The target was Prp, a cysteine protease from Bacillales that processes a ribosomal protein. The site was a largely helical surface, with hydrophobic side chains interspersed among polar ones.

Target sequence: MVTVQVTRDTIGQWIRQVSISGHALYDDYGKDIVCAAVSSVSINILNAIETLLDVSLEMEEGEDSIVARVPDMEEPNRAEHVQLLMETLVYSLNAIAKEYPSFVSVRES

Starting minibinder, 86 residues: SSSSSEDLYDFLSEFFGDDAEELVEVLEERRGGDFLEELAEAAEDEGREAVVAAIVNVVYQADKTGNELALEAALNSLEFFLERLS

Predicted structure:
Amino acid sequence: MVTVQVTRDTIGQWIRQVSISGHALYDDYGKDIVCAAVSSVSINILNAIETLLDVSLEMEEGEDSIVARVPDMEEPNRAEHVQLLMETLVYSLNAIAKEYPSFVSVRES
Amino acid sequence: SSSSSEDLYDFLSEFFGDDAEELVEVLEERRGGDFLEELAEAAEDEGREAVVAAIVNVVYQADKTGNELALEAALNSLEFFLERLS
Repeated sequence: MVTVQVTRDTIGQWIRQVSISGHALYDDYGKDIVCAAVSSVSINILNAIETLLDVSLEMEEGEDSIVARVPDMEEPNRAEHVQLLMETLVYSLNAIAKEYPSFVSVRES
Repeated sequence: SSSSSEDLYDFLSEFFGDDAEELVEVLEERRGGDFLEELAEAAEDEGREAVVAAIVNVVYQADKTGNELALEAALNSLEFFLERLS
């Protein structure tokens, strides 16, 4: 199962961190469309934040995991756009989890 | 506006070059002309060009994988994004 952990600030407004770990195990490796879709959406949105919004996310990568942390930003428009893309990521992962609830789980903290 | 498709194409060409034609075709085929107009309007707002290009890039990259679930997730992401941007 893929586990997605969403960490927000104290009042639950801003996403501070998204953690994605595990394997869907929907199909054999190389054929697992659920695992591939989670990876595609996650990597592409996170890369877009860095390359097109010019924001350096704090990234930690393990063998079966990635953690992306949003840095503090002083410019309000950029901060809002990064948050919109992070909310979009969480929305997309939730949509996959709704379709494949035995293989993907999204948790808030 | 009837010129929104040309404006969207010009916008996408600035970010994606020759790939802009494929992006417009995918977006129109999968979501229709009304969606393209919404996207063009979002891209016209000052200060939003980069973030709109960022989320369109997610669709472009997902389409290149050939994974239908990834492409639908990316398209749903773009719809959600446009709804929240306004």

The binder met this surface mainly through its fourth and fifth helices. All structures and outcomes came from computational prediction, and none was measured. Each mutant was made from the best design so far, called the parent. Residues belong to the binder unless marked as the target's.

## Mutant 1: L69->I and S77->T

In helix 5, L69 lay against target V34, A37 and Y100, and S77 hydrogen-bonded to target S92. Once both swaps were made, the predicted interaction was undermined. I69 traded target V34 for I33, while T77 kept the bond and also touched target T88. Both new side chains branch near the backbone, which may have suited the helix poorly.

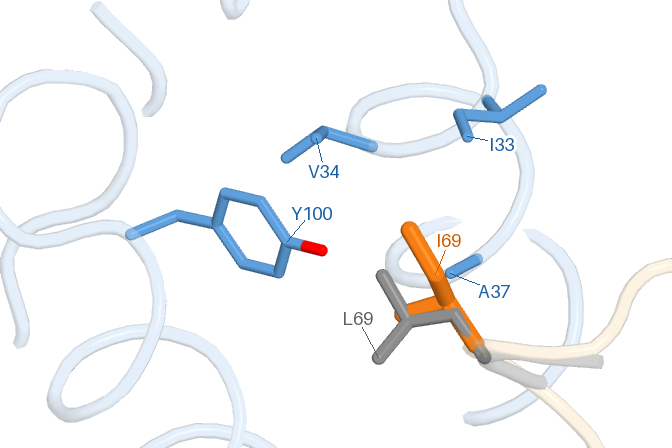
L69->I beside target I33, V34, A37 and Y100, with the old side chain gray, the new one orange and target residues blue. Each close-up shows one of several predicted models, with close polar atoms joined by dashes; the discussion ignores those that don't recur across predictions.

## Mutant 2: A70->Q and S77->L

These helix 5 swaps replaced A70, which rested on target A37, and the serine bonded to target S92. The computed verdict was a large loss. The binder could not be placed reliably. Leucine cannot form serine's side-chain hydrogen bond, but either swap could have been responsible.

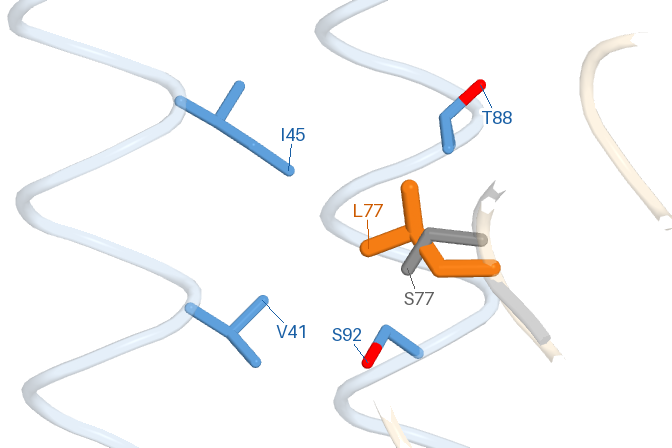
S77->L among target V41, I45, T88 and S92.

## Mutant 3: N67->W and A70->G

N67, in the loop before helix 5, hydrogen-bonded to the backbone of target I33, near the contact between A70 and target A37. For this pair, the binding prediction was strongly unfavorable. No dependable pose emerged. A bulky ring in the loop or a helix-loosening glycine may have disturbed this end of the interface.

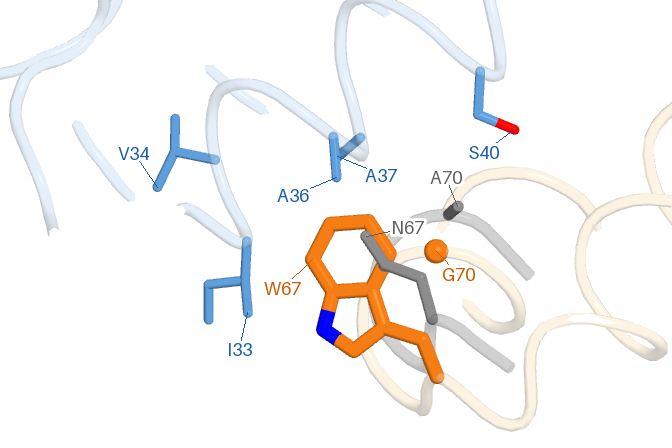
N67->W and A70->G near target I33, V34, A36, A37 and S40.

## Mutant 4: F80->L and R84->Y

Late in helix 5, F80 covered target E87, T88 and Y91, and R84 leaned on target L84. The mutant was dropped, as it was predicted to bind far worse. Its placement was uncertain. Losing the broad phenylalanine ring was a plausible cause, though that swap was never tested alone.

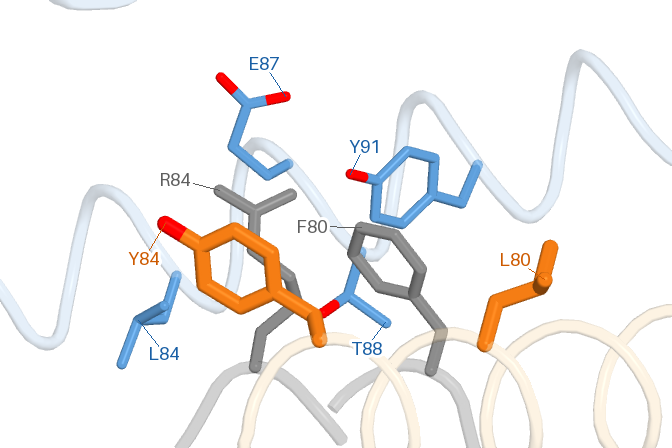
F80->L and R84->Y with target L84, E87, T88 and Y91.

## Mutant 5: N67->Q

This swap lengthened by one methylene the loop side chain that bonded to the backbone of target I33. With N67->Q, the modelled association seemed to improve greatly, and the mutant became the parent. Q67 lost that bond and only grazed target A36. Elsewhere, A54 gained target L85 and L69 gained target I33, while A70 and A73 loosened their packing. The longer amide may have let the binder settle differently, but its own contacts did not explain the gain.

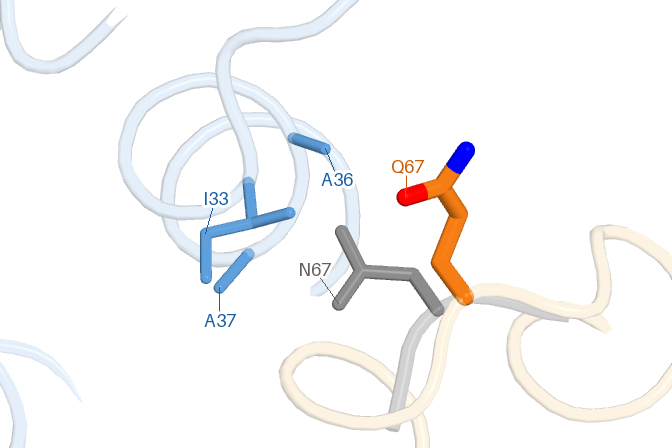
N67->Q beside target I33, A36 and A37.

## Mutant 6: L69->I

L69 now sat against target I33, V34, A37 and Y100. Once it became isoleucine, the predicted interaction was severely weakened. I69 again lost target V34, although A70 and A73 recovered their packing. The altered branching perhaps fitted this hydrophobic patch less well in this parent.

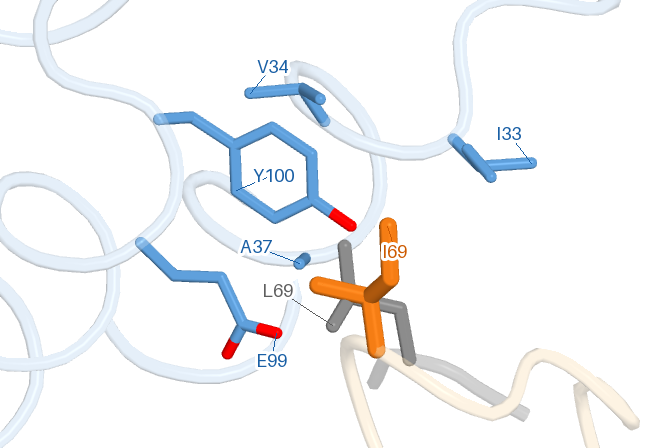
L69->I among target I33, V34, A37 and Y100.

## Mutant 7: E41->R and I55->V

E41, in helix 3, had no lasting contact with the target, and I55, in helix 4, brushed target L85 and T88. The computed verdict was a loss. R41 and V55 behaved much like their predecessors, while A54 lost target L52 and A73 gained target I96. These small shifts left the cause unclear.

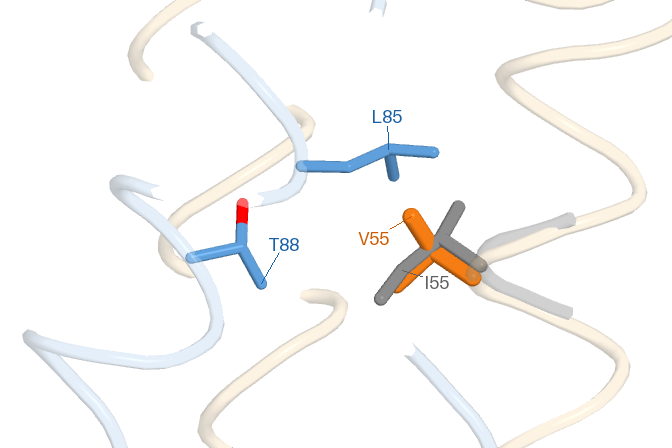
I55->V beside target L85 and T88.

## Mutant 8: A54->V

The methyl group of A54, in helix 4, met target L52 and L85. For valine here, the binding prediction was strongly unfavorable. V54 kept both contacts and added target A48, but F15 in helix 1 lost its packing on target L52. The branched side chain may have wedged apart closely fitting helices.

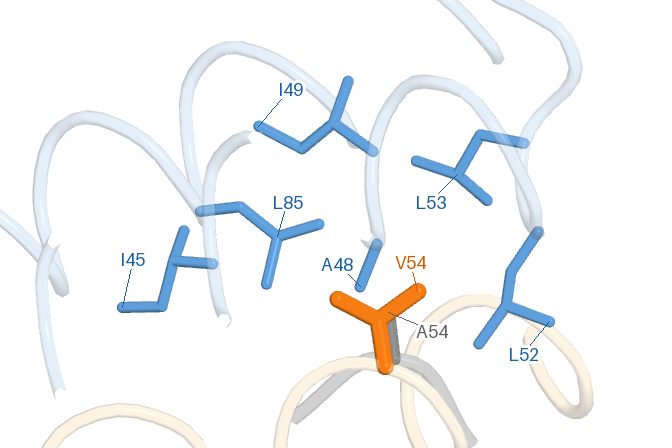
A54->V among target A48, L52, L53 and L85.

## Mutant 9: A70->L

In this parent, A70 lightly touched target A36, A37 and S40. The leucine mutant was expected to bind far worse and was discarded. Without a trustworthy pose, no contacts could explain why leucine was so poorly tolerated.

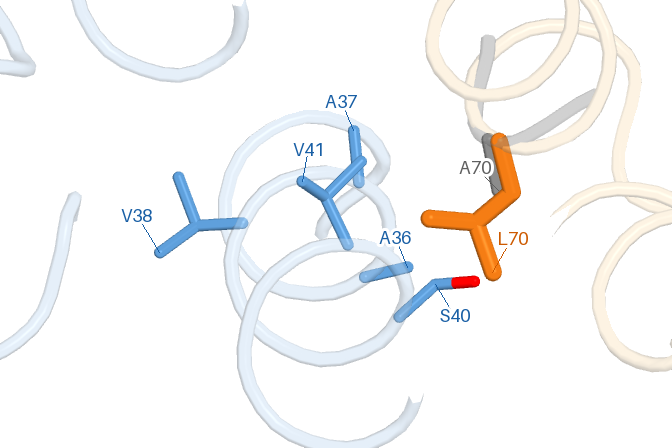
A70->L laid onto the parent's pose, near target A36, A37, S40 and V41.

## Mutant 10: N76->M and L85->K

Along helix 5, N76 grazed target Y91, and the binder's L85 lay against target L84. With these swaps, the modelled association seemed to deteriorate sharply. The binding geometry was unresolved. Putting a charge into a leucine-to-leucine contact may have hurt, though the methionine could also have contributed.

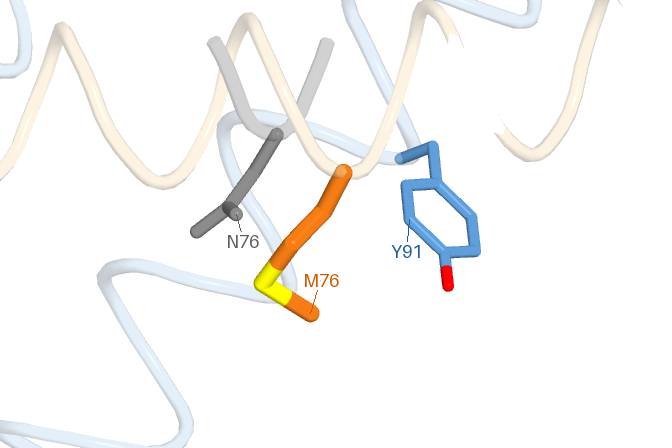
N76->M beside target Y91.

## Mutant 11: A62->G and A73->G

A62, in helix 4, skimmed target S40 and N44, while A73, in helix 5, skimmed target V41, S92 and I96. Once both methyl groups were removed, the predicted interaction was badly undermined. No clear pose remained. Glycine favors flexibility, so the swaps may have destabilized the helices that faced the target.

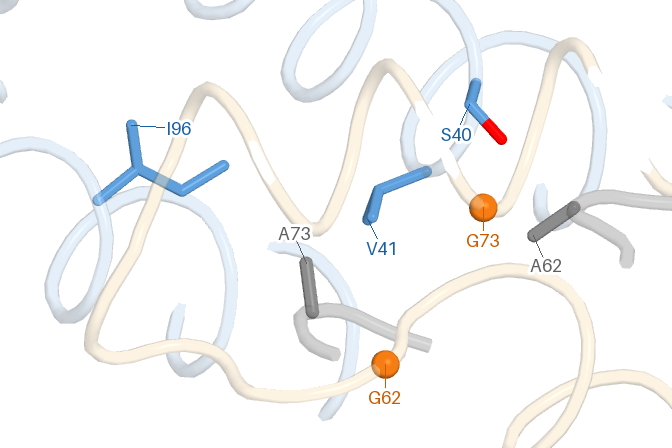
A62->G and A73->G laid onto the parent's pose, with target S40, V41 and I96.

## Mutant 12: R48->Y and F81->L

R48, at the start of helix 4, just reached target H81, and F81, in helix 5, pressed on target L84 and L85. The computed verdict was a gain, and both swaps were carried forward. Y48 hydrogen-bonded to target E80 and lay against target H81 and L84, while the G47 backbone gained a bond to target H81. L81 only brushed target L84 and T88. Tyrosine's ring and hydroxyl probably suited this partly polar edge, although the two swaps were not separated.

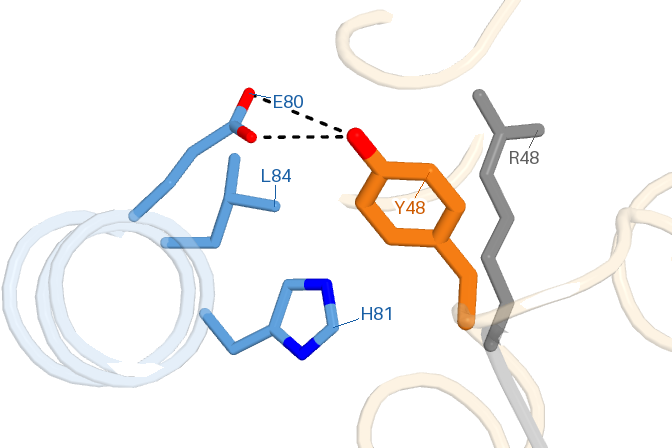
R48->Y with target E80, H81 and L84.

## Mutant 13: A50->L and A54->V

In helix 4, A50 touched target L52 and A54 touched target L85. For enlarging both, the binding prediction was unfavorable. L50 reached target L53 instead, and V54 met target A48, L52 and L85. As in mutant 8, valine added contacts without benefit, suggesting that alanine better suited this close approach.

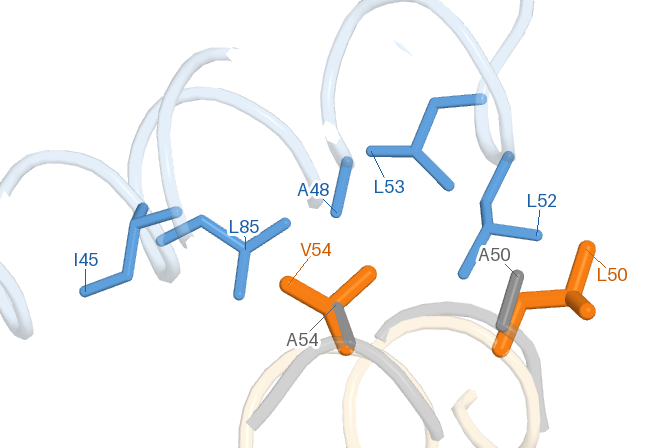
A50->L and A54->V among target A48, L52, L53 and L85.

## Mutant 14: G47->E and Q61->N

The loop residue G47 bonded through its backbone to target H81, and Q61, in helix 4, rested on target N44. This mutant was dropped, with far weaker binding predicted. It had no reliable placement. The loop may have needed glycine's conformational freedom, or the shorter amide may have fitted poorly.

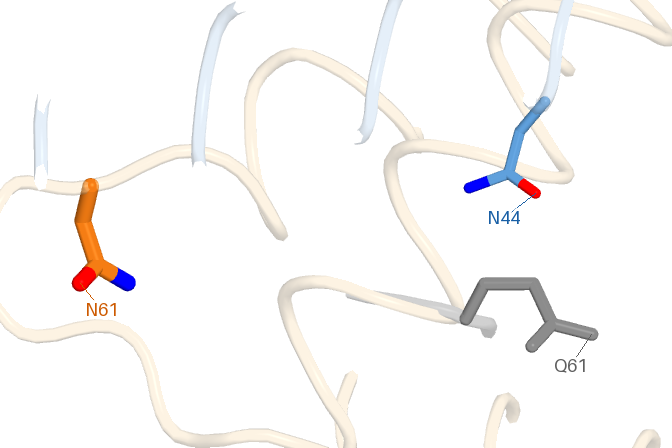
Q61->N laid onto the parent's pose, beside target N44.

## Mutant 15: F15->Y and I55->V

F15 grazed target L52, while I55 now nestled against target I45, L85 and T88. With these swaps, the modelled association seemed to hold, and the parent was retained. Y15 remained peripheral, and V55 kept only target T88. The contacts did not explain why this thinner packing was tolerated.

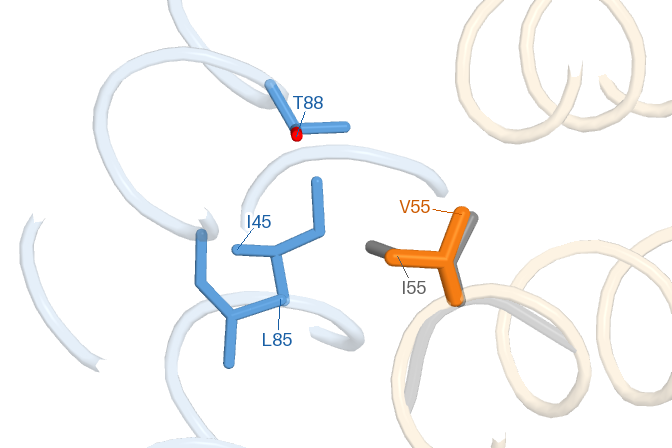
I55->V with target I45, L85 and T88.

## Mutant 16: L69->I and S77->G

L69 still lay against target I33, V34, A37 and Y100, and S77 still bonded to target S92. Once both swaps were made, the predicted interaction was strengthened, and this mutant became the parent. I69 kept all of leucine's partners and added target I96. G77 gave up the hydrogen bond, but the A73 backbone formed one with target S92, and N76 met target A95. Since L69->I alone had hurt an earlier parent, removing the serine side chain may have let helix 5 settle where isoleucine fitted.

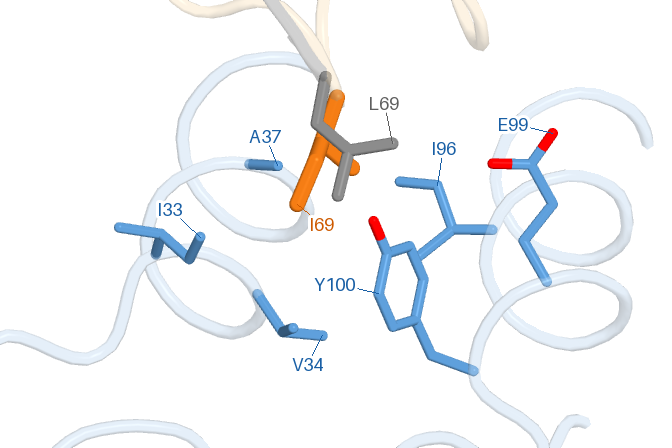
L69->I among target I33, V34, A37, I96 and Y100.

## Mutant 17: A74->S

A74, in helix 5, made only glancing contact with target S92. The computed verdict on adding a hydroxyl was neutral, and the parent stood. S74 brushed target V41 and S92 without hydrogen-bonding to either, so it apparently had little to offer.

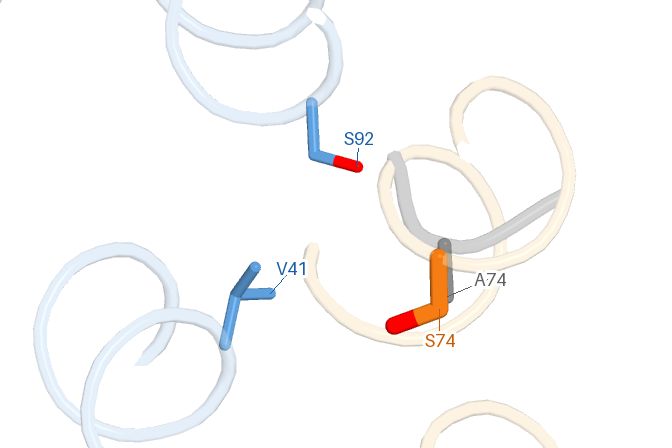
A74->S beside target V41 and S92.

## Mutant 18: A70->P and L81->E

A70 rested on target A37, and L81 on target L84. For this pair, the binding prediction was strongly unfavorable. P70 added target S40 and E81 gained a hydrogen bond to target T88, but I55 lost target I45 and T88, and V58 lost target V41. Proline's rigid backbone or a charge beside the hydrophobic surface may have disturbed the packing of helix 4.

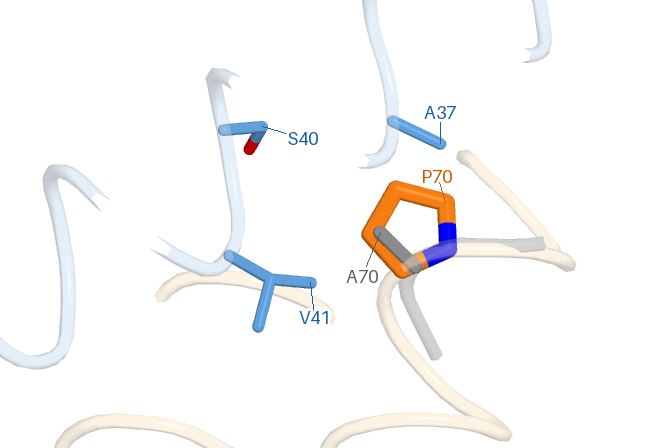
A70->P near target A37, S40 and V41.

## Mutant 19: Q61->T and A70->F

Q61 lay against target N44, and A70 against target A37. The mutant brought neither gain nor loss in predicted binding and was not kept. F70 spread over target A37, S40, V41 and N44, while T61 scarcely reached target N44. The ring may have used space vacated by glutamine, so size alone did not explain the earlier losses involving position 70.

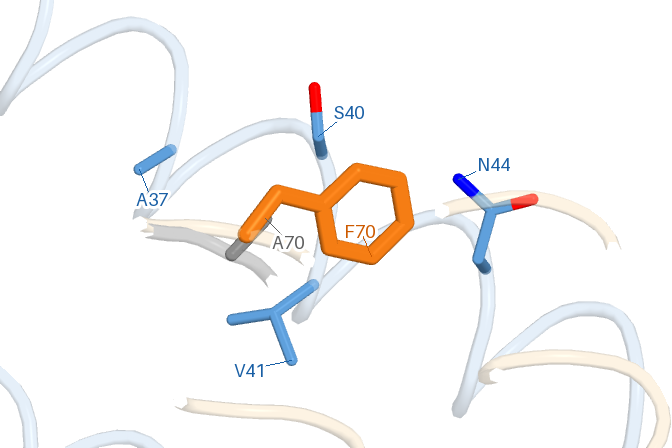
A70->F with target A37, S40, V41 and N44.

## What the predictions favored

The best design was mutant 16, which carried R48->Y, N67->Q, L69->I, S77->G and F81->L. It had a confidently modelled interface and was predicted to bind far better than the starting design.

Final sequence: SSSSSEDLYDFLSEFFGDDAEELVEVLEERRGGDFLEELAEAAEDEGYEAVVAAIVNVVYQADKTGQEIALEAALNGLEFLLERLS

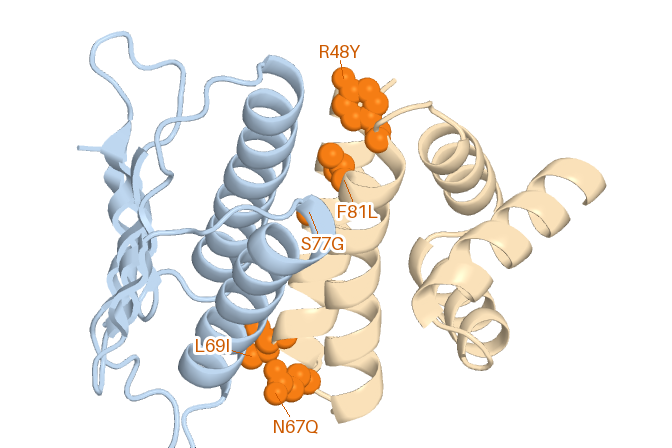
The final complex, with the target pale blue, the binder pale orange and side chains that differ from the start as orange spheres.

The predictions favored a hydrophobic center with polar contacts at its ends. In helix 4, the aliphatic V51, A54, I55 and V58 covered the surface around target I45 and L85, with alanine preferred to valine at 54. In helix 5, I69 filled the patch around target V34 and Y100, and the aromatic F80 spanned target E87, T88 and Y91. At one end, G47 and Y48 hydrogen-bonded to target H81 and E80. At the other, glutamine at 67 gave the clearest single improvement and bonded to target S40 in the final model.

Some preferences were seen only in pairs: tyrosine at 48 with leucine at 81, and isoleucine at 69 with glycine at 77. Alanine was the safest choice at 70, although phenylalanine was tolerated alongside T61. The predictions argued against leucine at 70 and, on the weaker evidence of paired swaps, against charges at 81 or 85, glycine in place of the interface alanines, and replacement of G47 or F80. Extra contacts at one position did not ensure better predicted binding, which seemed to depend on how both helices sat together on the target.